Researcher: The target is PrgE from Lactococcus, and its site spans helices, strands and loops.

Target sequence: MKFEVKTEQRSTEYKDFPEGVHEATIARAQMTRTNDGMRNMIKLRITGENEESGFYNITFGDEMGEEQLMFVLTSIMNNGFDIPEEIDYDYNQETVDFLKNKPVYIEVKNKIYMGKTRGNITRVLNQEEFDALYEDE

Starting two-helix minibinder: GPTPAEKLRAFRIRMAREEAKLARKQEELANADEGSRSRVQFNILNARQRMSYVRKSIEEAEAQ

Folding the sequences together gives this model.
């Protein structure tokens, strides 16, 4: 293939998830902190089957964050991946490395902000939750 | 919670849905251009993994 210089800016369109439940993938997981700097946080970028994108944050420091992580792992298992027992699932690099590229079920609810509707990822779902909310096309 | 029979029925309905979705993705792959081929292949891989889990769940429910 002959090299050809590309000077045109390519379109990079990501779109919000529509409201409802989706089969999706954790495209990236990174260790960070909340905006106020008070808590450790794993930030997930989640992508859909039709180029949708959104974020889901696991905030550590209480039982809610532990529950969030357990539902993420359960969702991964329900999507056909083993969950290794040797990993200490917590705010650490080994957990982040495991989560990357794993499929999950998600729930999206619309939020209205300044007259615009935005798809907001509100939960990562286990299989029972997903099946109960899933609507046939 | 649901009985084993109720779980089995639900899993079989889920499997039928997944089979139909996989067939549509395979057709989409056959018509995919270069820009979308990898994405559709990845979606197919994920669908097959989900079906494997549902199949295991059916086998477990049938054993009860």
């Amino acid at each position: 293939m002959k090299f050809e210089v590309k000077t045109e800016q390519r379109s990079t369109e990501y779109k919000d998830f529509p409201e409802g439940v989706h089969e999706a993938t954790i495209a990236r997981a990174q260790m960070t902190r909340t905006n106020d700097g008070m808590r450790n946080m794993i930030k997930l970028r989640i992508t859909g089957e039709n180029e949708e994108s959104g974020f889901y944050n696991i905030t550590f420091g209480d039982e809610m964050g532990e529950e969030q992580l357990m539902f993420v792992l359960t969702s991964i298992m329900n999507n056909g991946f083993d969950i290794p027992e040797e990993i200490d699932y917590d705010y650490n690099q080994e957990t982040v490395d495991f989560l990357k590229n794993k499929p999950v079920y998600i729930e999206v609810k619309n939020k209205i902000y300044m007259g615009k509707t935005r798809g907001n990822i509100t939960r990562v779902l286990n299989q029972e939750e997903f099946d109960a909310l899933y609507e046939d096309e | 919670g649901p009985t084993p029979a109720e779980k089995l029925r639900a899993f079989r309905i889920r499997m039928a849905r997944e089979e139909a979705k996989l067939a549509r993705k395979q057709e989409e792959l056959a018509n995919a251009d270069e820009g979308s081929r990898s994405r559709v292949q990845f979606n197919i891989l994920n669908a097959r993994q989900r079906m494997s889990y549902v199949r295991k769940s059916i086998e477990e429910a049938e054993a009860q």

Modeller: Every structure and binding outcome here is a computed prediction, not a measurement.

Researcher: Round one changes binder Lys21 to Tyr, Phe42 to Tyr, Arg50 to Met and Tyr53 to Arg. On the target, the lysine and arginine pair with Glu23, the phenylalanine touches Thr25, and the tyrosine hydrogen-bonds to Asn78. Could this boost binding?

Modeller: No, predicted binding falls sharply, with no reliable pose. Losing two positive charges beside an acidic patch may contribute.

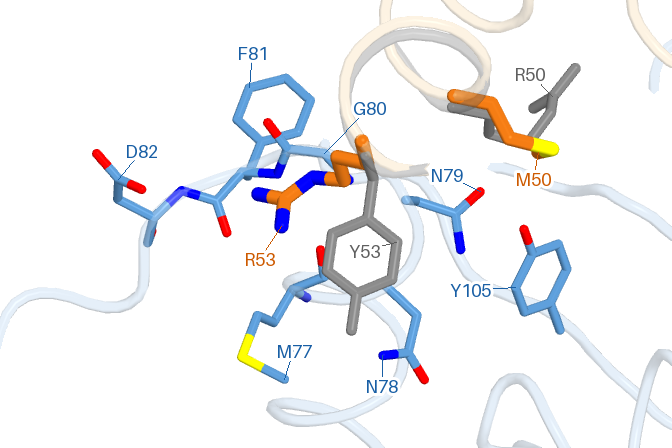
Arg50 to Met and Tyr53 to Arg, overlaid on the earlier pose near target Asn78 and Tyr105, with old side chains gray, new orange and target residues blue. The close-ups each come from a single predicted structure, whose polar contacts are dashed; only those that persist from model to model count as bonds in the text.

Researcher: Next come Pro4 to Lys, Asp33 to Ser and Ser57 to Gln, at binder positions without steady contacts. Is affinity gained or lost?

Modeller: A large gain is predicted, making this the working design. Gln57 hydrogen-bonds to target Gln127, plausibly through its longer reach, though no substitution is tested alone.

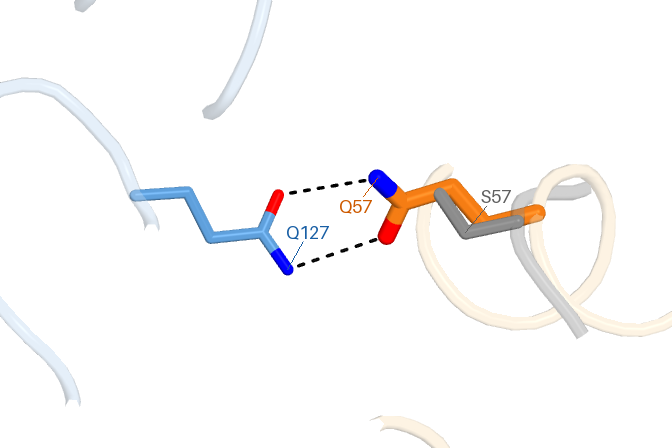
Ser57 to Gln beside target Gln127.

Researcher: Rate Arg14 to Phe, Lys21 to His, Lys25 to Pro and Arg50 to Gly. The originals all form salt bridges, to target Asp131, Glu23 or Glu49.

Modeller: They hurt predicted binding badly, leaving no dependable pose. Besides removing charges, they introduce proline and glycine, which may destabilize the helices.

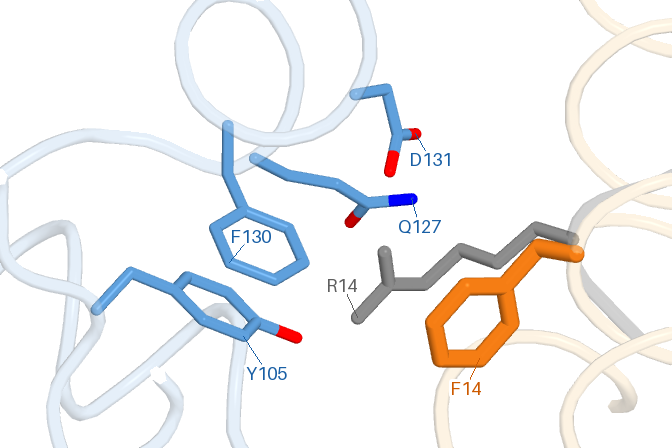
Arg14 to Phe, overlaid on the earlier pose near target Tyr105 and Asp131.

Researcher: How do Ile13 to Leu, Arg17 to Ser and Phe42 to Leu alter the interaction? The isoleucine has no steady partner, the arginine meets target Asp131 and Tyr134, and the phenylalanine target Thr25.

Modeller: The modelled interaction is greatly diminished. Leu13 and Ser17 make no lasting contact and Leu42 only grazes target Thr25, suggesting that the lost salt bridge and packing matter.

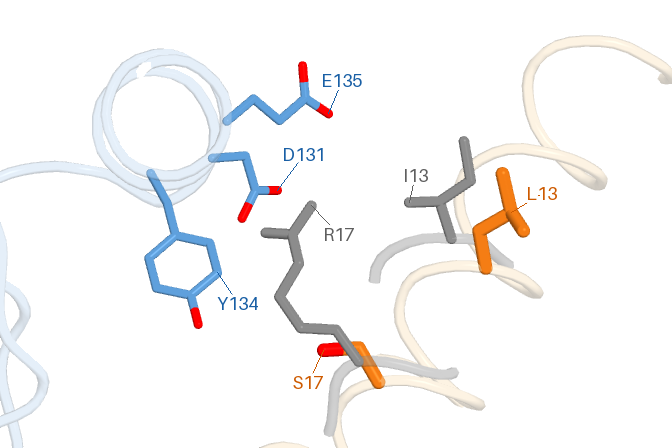
Arg17 to Ser and Ile13 to Leu, with target Asp131 and Tyr134.

Researcher: Would Lys21 to Ile, Arg39 to Glu, Asn46 to Gly and Arg50 to Ser raise or lower binding? The asparagine brushes target Thr25, and the others pair with target Glu23, Glu49 or Glu51.

Modeller: Lower it steeply, by prediction, with no convincing pose. The target's glutamates probably need those positive partners.

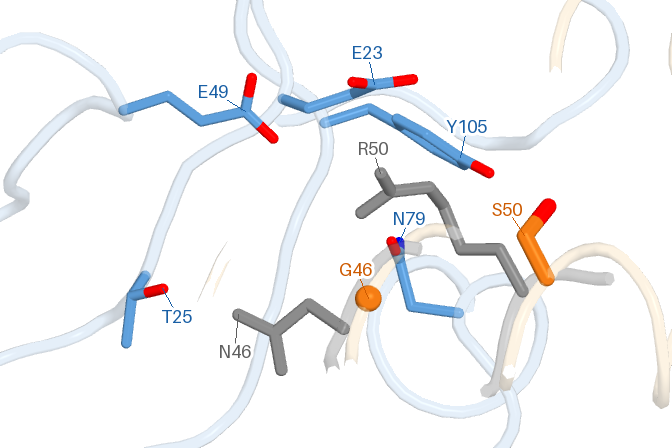
Arg50 to Ser and Asn46 to Gly, overlaid on the earlier pose near target Glu23 and Thr25.

Researcher: Could Arg14 to Lys and Tyr53 to Leu boost binding? The arginine contacts target Tyr105, Gln127 and Asp131, and the tyrosine target Met77, Asn78 and Gly80.

Modeller: No, a large drop is expected. Lys14 keeps the hydrogen bond and salt bridge but loses target Gln127, while Leu53 merely rests against target Asn78. The missing ring and hydroxyl may be costly.

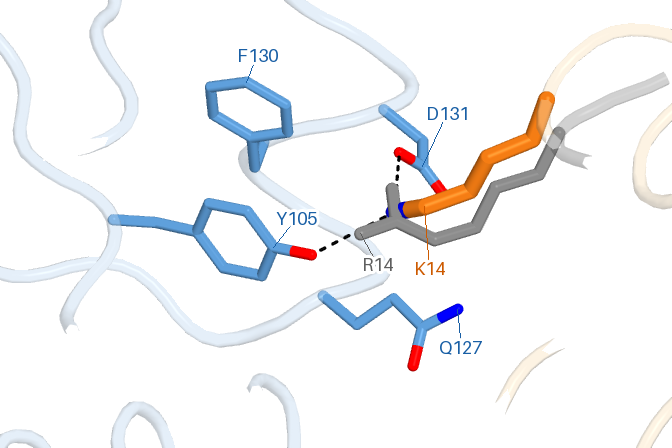
Arg14 to Lys beside target Tyr105 and Asp131.

Researcher: Do Glu18 to Ile, Lys25 to Arg and Phe42 to His gain or lose affinity? The originals sit by target Glu23, Glu49 and Thr25, respectively.

Modeller: Neither: predicted affinity is about level, so the working design stays. Ile18 makes no steady contact, Arg25 keeps the salt bridge, and His42 hydrogen-bonds to target Thr25, apparently an even trade overall.

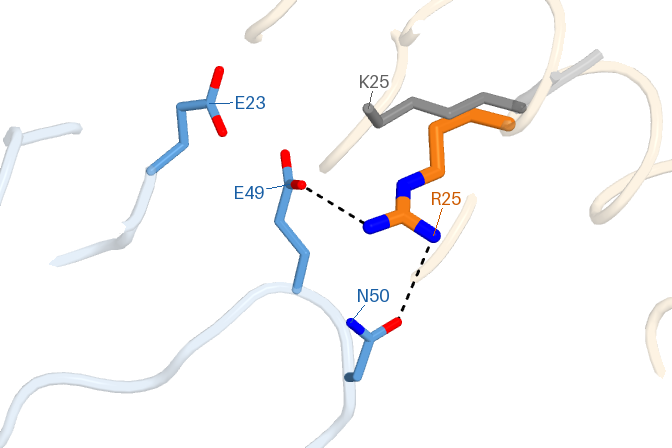
Lys25 to Arg beside target Glu49.

Researcher: Rate Lys21 to Glu, Gln26 to Leu and Asn43 to Asp. The lysine meets target Glu23 and Tyr134, the glutamine nothing steadily, and the asparagine the backbone of target Glu49.

Modeller: They hurt computed binding severely, and the pose becomes uncertain. The new carboxylates probably repel the target's glutamates.

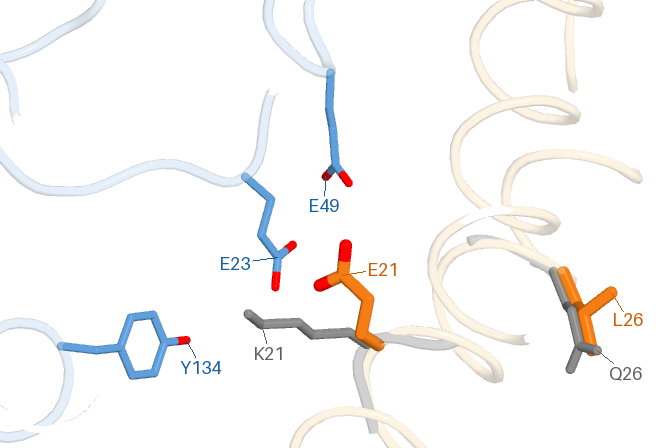
Lys21 to Glu and Gln26 to Leu, overlaid on the earlier pose near target Glu23 and Glu49.

Researcher: How do Arg24 to Glu, Glu34 to Pro, Leu45 to Tyr and Asn46 to Leu alter the interaction? Only the asparagine has a contact, a faint one with target Thr25.

Modeller: The predicted interaction is enhanced, and all four join the working design. Tyr45 and Leu46 lie against target Phe81, and the leucine also reaches target Pro103. Covering this nonpolar patch plausibly helps.

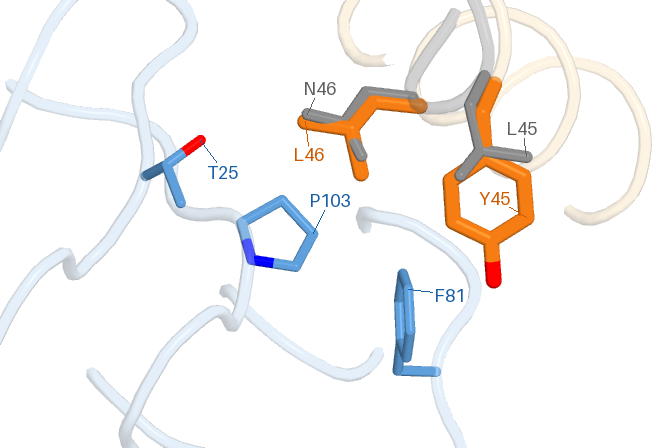
Asn46 to Leu and Leu45 to Tyr beside target Phe81 and Pro103.

Researcher: Would Phe11 to Tyr, Met15 to Leu and Ala61 to Leu raise or lower binding? None of the originals steadily touches the target.

Modeller: Lower it, according to the prediction. Tyr11 skims target Gln127, and binder Gln57 loses its hydrogen bond there. That loss may matter, but its cause is unclear.

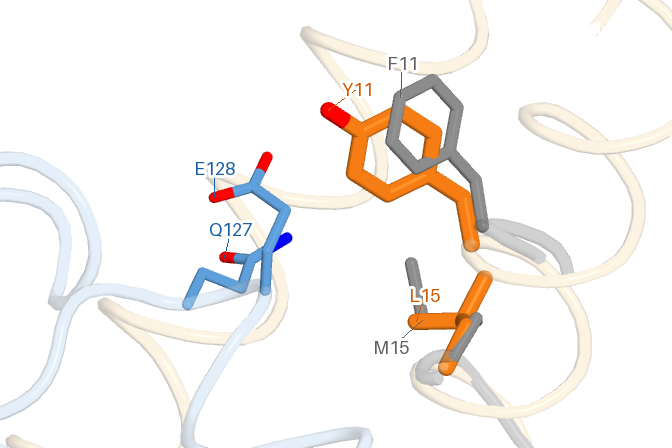
Phe11 to Tyr and Met15 to Leu, with target Gln127 and Glu128.

Researcher: Could Arg14 to Met, Glu28 to Ser, Phe42 to Ile and Tyr53 to Lys boost binding? The glutamate has no steady partner; the others' contacts include target Asp131, Thr25 and Asn78, respectively.

Modeller: No, modelled binding is far weaker, without a trustworthy pose. Removing a salt bridge and two aromatic rings could explain it.

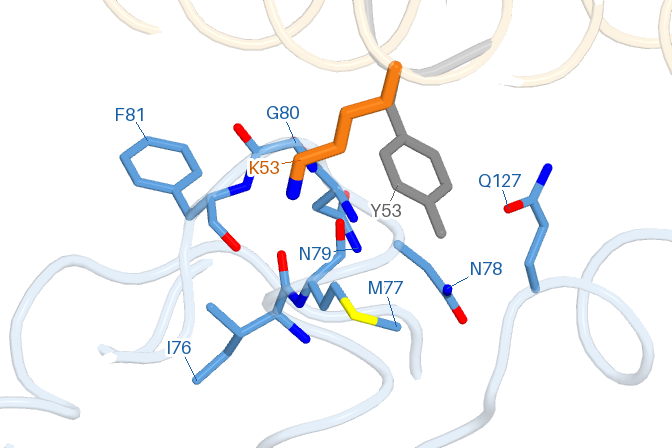
Tyr53 to Lys, overlaid on the earlier pose near target Met77 and Asn78.

Researcher: Do Lys7 to Gln, Phe42 to His, Tyr53 to Arg and Gln57 to Ser gain or lose affinity? The lysine lacks steady contacts; the others meet target Thr25, Asn78 and Gln127, respectively.

Modeller: They lose much predicted affinity, and the binder shifts. Arg53 pairs with target Glu49, Gln7 grazes target Phe81, and His42 and Ser57 hold nothing steadily. Perhaps the tyrosine helps anchor the earlier pose.

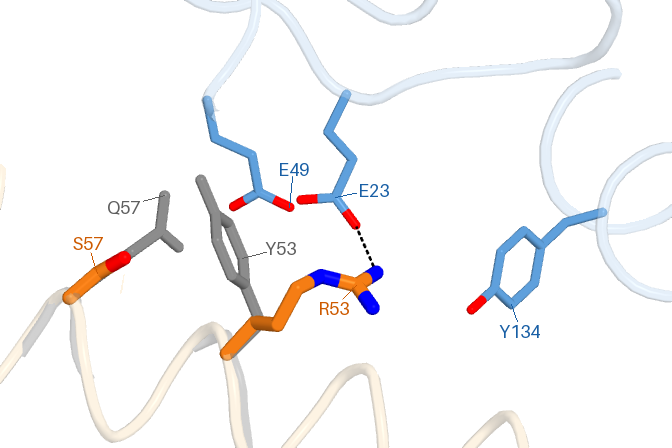
Tyr53 to Arg and Gln57 to Ser, with the old binder overlaid on the new pose near target Glu23 and Glu49.

Researcher: Rate Arg17 to Glu, Lys21 to Glu and Arg50 to Asn. The first of the originals pairs with target Asp131, the other two with target Glu23.

Modeller: They hurt heavily in the prediction, and no credible pose emerges. The charge reversals probably turn attraction into repulsion.

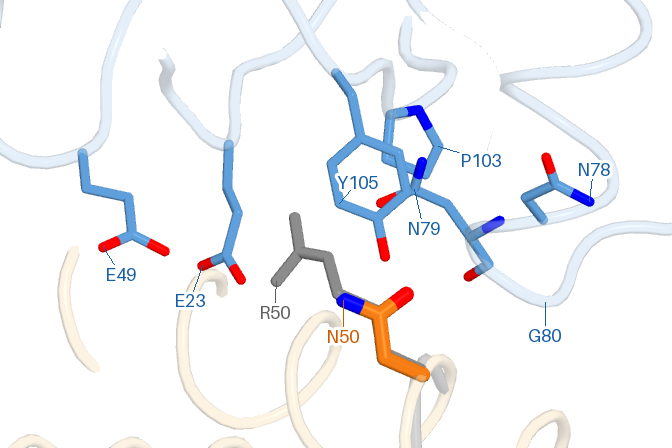
Arg50 to Asn, overlaid on the earlier pose near target Glu23 and Tyr105.

Researcher: How do Tyr45 to Leu, Leu46 to Asn, Gln49 to Lys and Gln57 to Ser alter the interaction? The first three touch target Phe81, and the glutamines hydrogen-bond to target Gly80 and Gln127.

Modeller: The computed interaction is much diminished. Of these positions, only Lys49 still covers target Phe81, and both hydrogen bonds disappear, so lost packing and polar contacts probably share the blame.

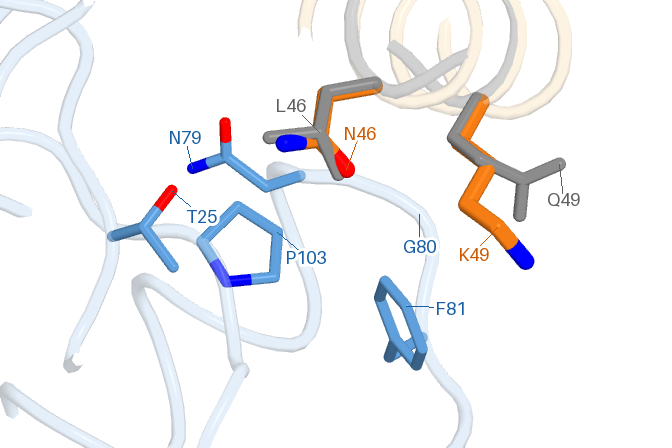
Leu46 to Asn and Gln49 to Lys beside target Gly80, Phe81 and Pro103.

Researcher: Would Ala47 to Val and Ala61 to Leu raise or lower binding? Neither alanine has a steady target contact.

Modeller: Lower it greatly, the prediction says. Neither replacement engages the target, yet binder Arg39 and Asn43 lose hydrogen bonds to the backbone of target Glu49. Direct contacts don't explain this; added bulk might disturb the binder's own packing.

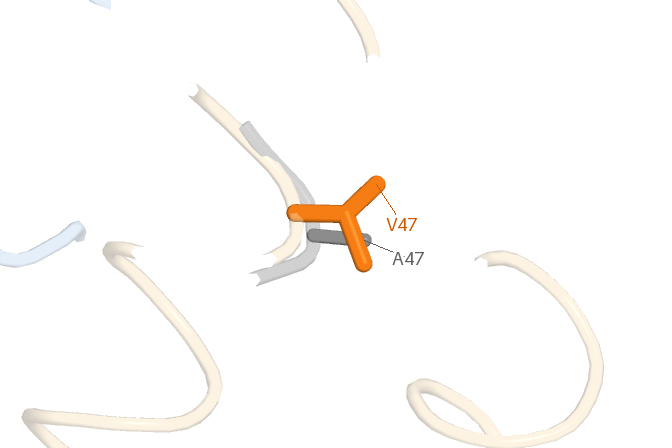
Ala47 to Val, with no target residue close enough to draw.

Researcher: Could Arg14 to Phe, Leu46 to Ser, Tyr53 to Val and Gln57 to Phe boost binding? Their present partners include target Asp131, Phe81, Asn78 and Gln127, respectively.

Modeller: No, expected binding drops steeply. Phe14 meets target Tyr105 and Phe130, Val53 target Asn78, and Phe57 target Gln127, while Ser46 makes only glancing contacts. This packing apparently cannot replace the lost salt bridge, hydrogen bonds and leucine.

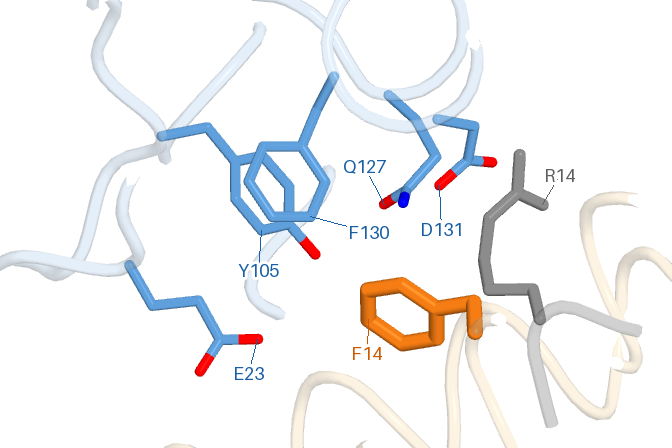
Arg14 to Phe beside target Tyr105, Phe130 and Asp131.

Researcher: Do Phe11 to Tyr and Val54 to Thr gain or lose affinity? Neither original steadily contacts the target.

Modeller: They gain predicted affinity and enter the working design. Tyr11 brushes target Gln127 and Thr54 has no steady partner. The benefit may be indirect: binder Arg14 regains a hydrogen bond to target Tyr105, and binder Glu18 no longer crowds the like charge of target Glu23.

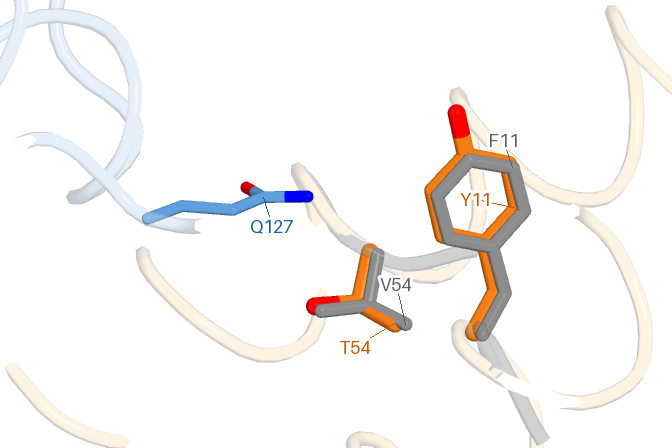
Phe11 to Tyr and Val54 to Thr, with target Gln127.

Researcher: Rate Glu18 to Arg and Leu46 to Val. The glutamate grazes target Tyr105, and the leucine covers target Phe81 and Pro103.

Modeller: They hurt predicted binding greatly. Val46 keeps both partners and Arg18 bonds to target Glu23 and Tyr105, but binder Lys21 loses target Glu23 and Tyr134. The arginine may displace that lysine, and valine suits helices less well than leucine.

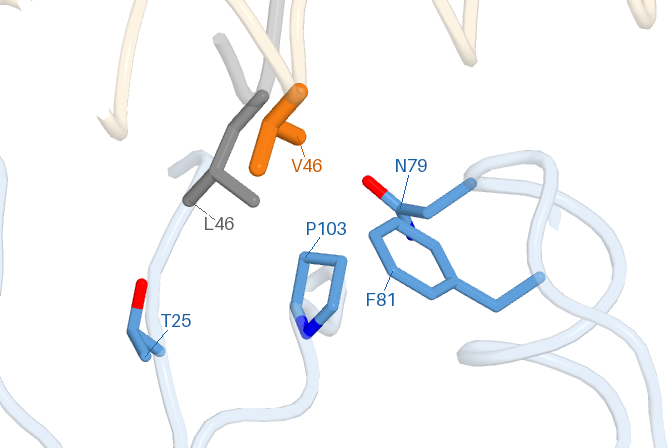
Leu46 to Val beside target Phe81 and Pro103.

Researcher: Which design is best overall?

Modeller: The one carrying rounds two, nine and seventeen, predicted to bind far better than the start, with a confidently modelled interface.

Its sequence: GPTKAEKLRAYRIRMAREEAKLAEKQEELANASPGSRSRVQFNIYLARQRMSYTRKQIEEAEAQ

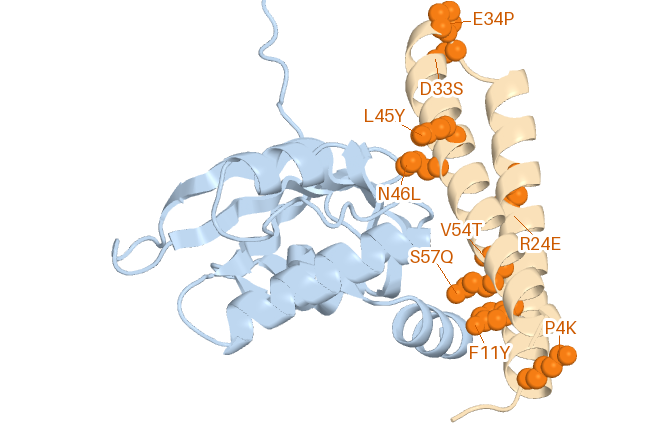
The final complex, target pale blue and binder pale orange, with side chains that differ from the start as orange spheres.

Researcher: What does this target want from a binder?

Modeller: The predictions favor positive side chains facing its acids: binder Arg14 and Arg17 at target Asp131, and binder Lys21, Lys25 and Arg50 around target Glu23 and Glu49. They favor large aromatic or nonpolar side chains nearby, with binder Tyr45 and Leu46 over target Phe81, and binder Tyr53 against target Met77, Asn78 and Gly80. Hydrogen bonds complete the interface, from binder Arg39, Asn43 and Gln49 to the target backbone and from binder Gln57 to target Gln127.

They disfavor acids facing the target's acids, smaller residues at binder position 46, replacing binder Tyr53, and extra bulk at binder positions 47 and 61. Since the substitutions all come in groups, each single-position preference remains an inference.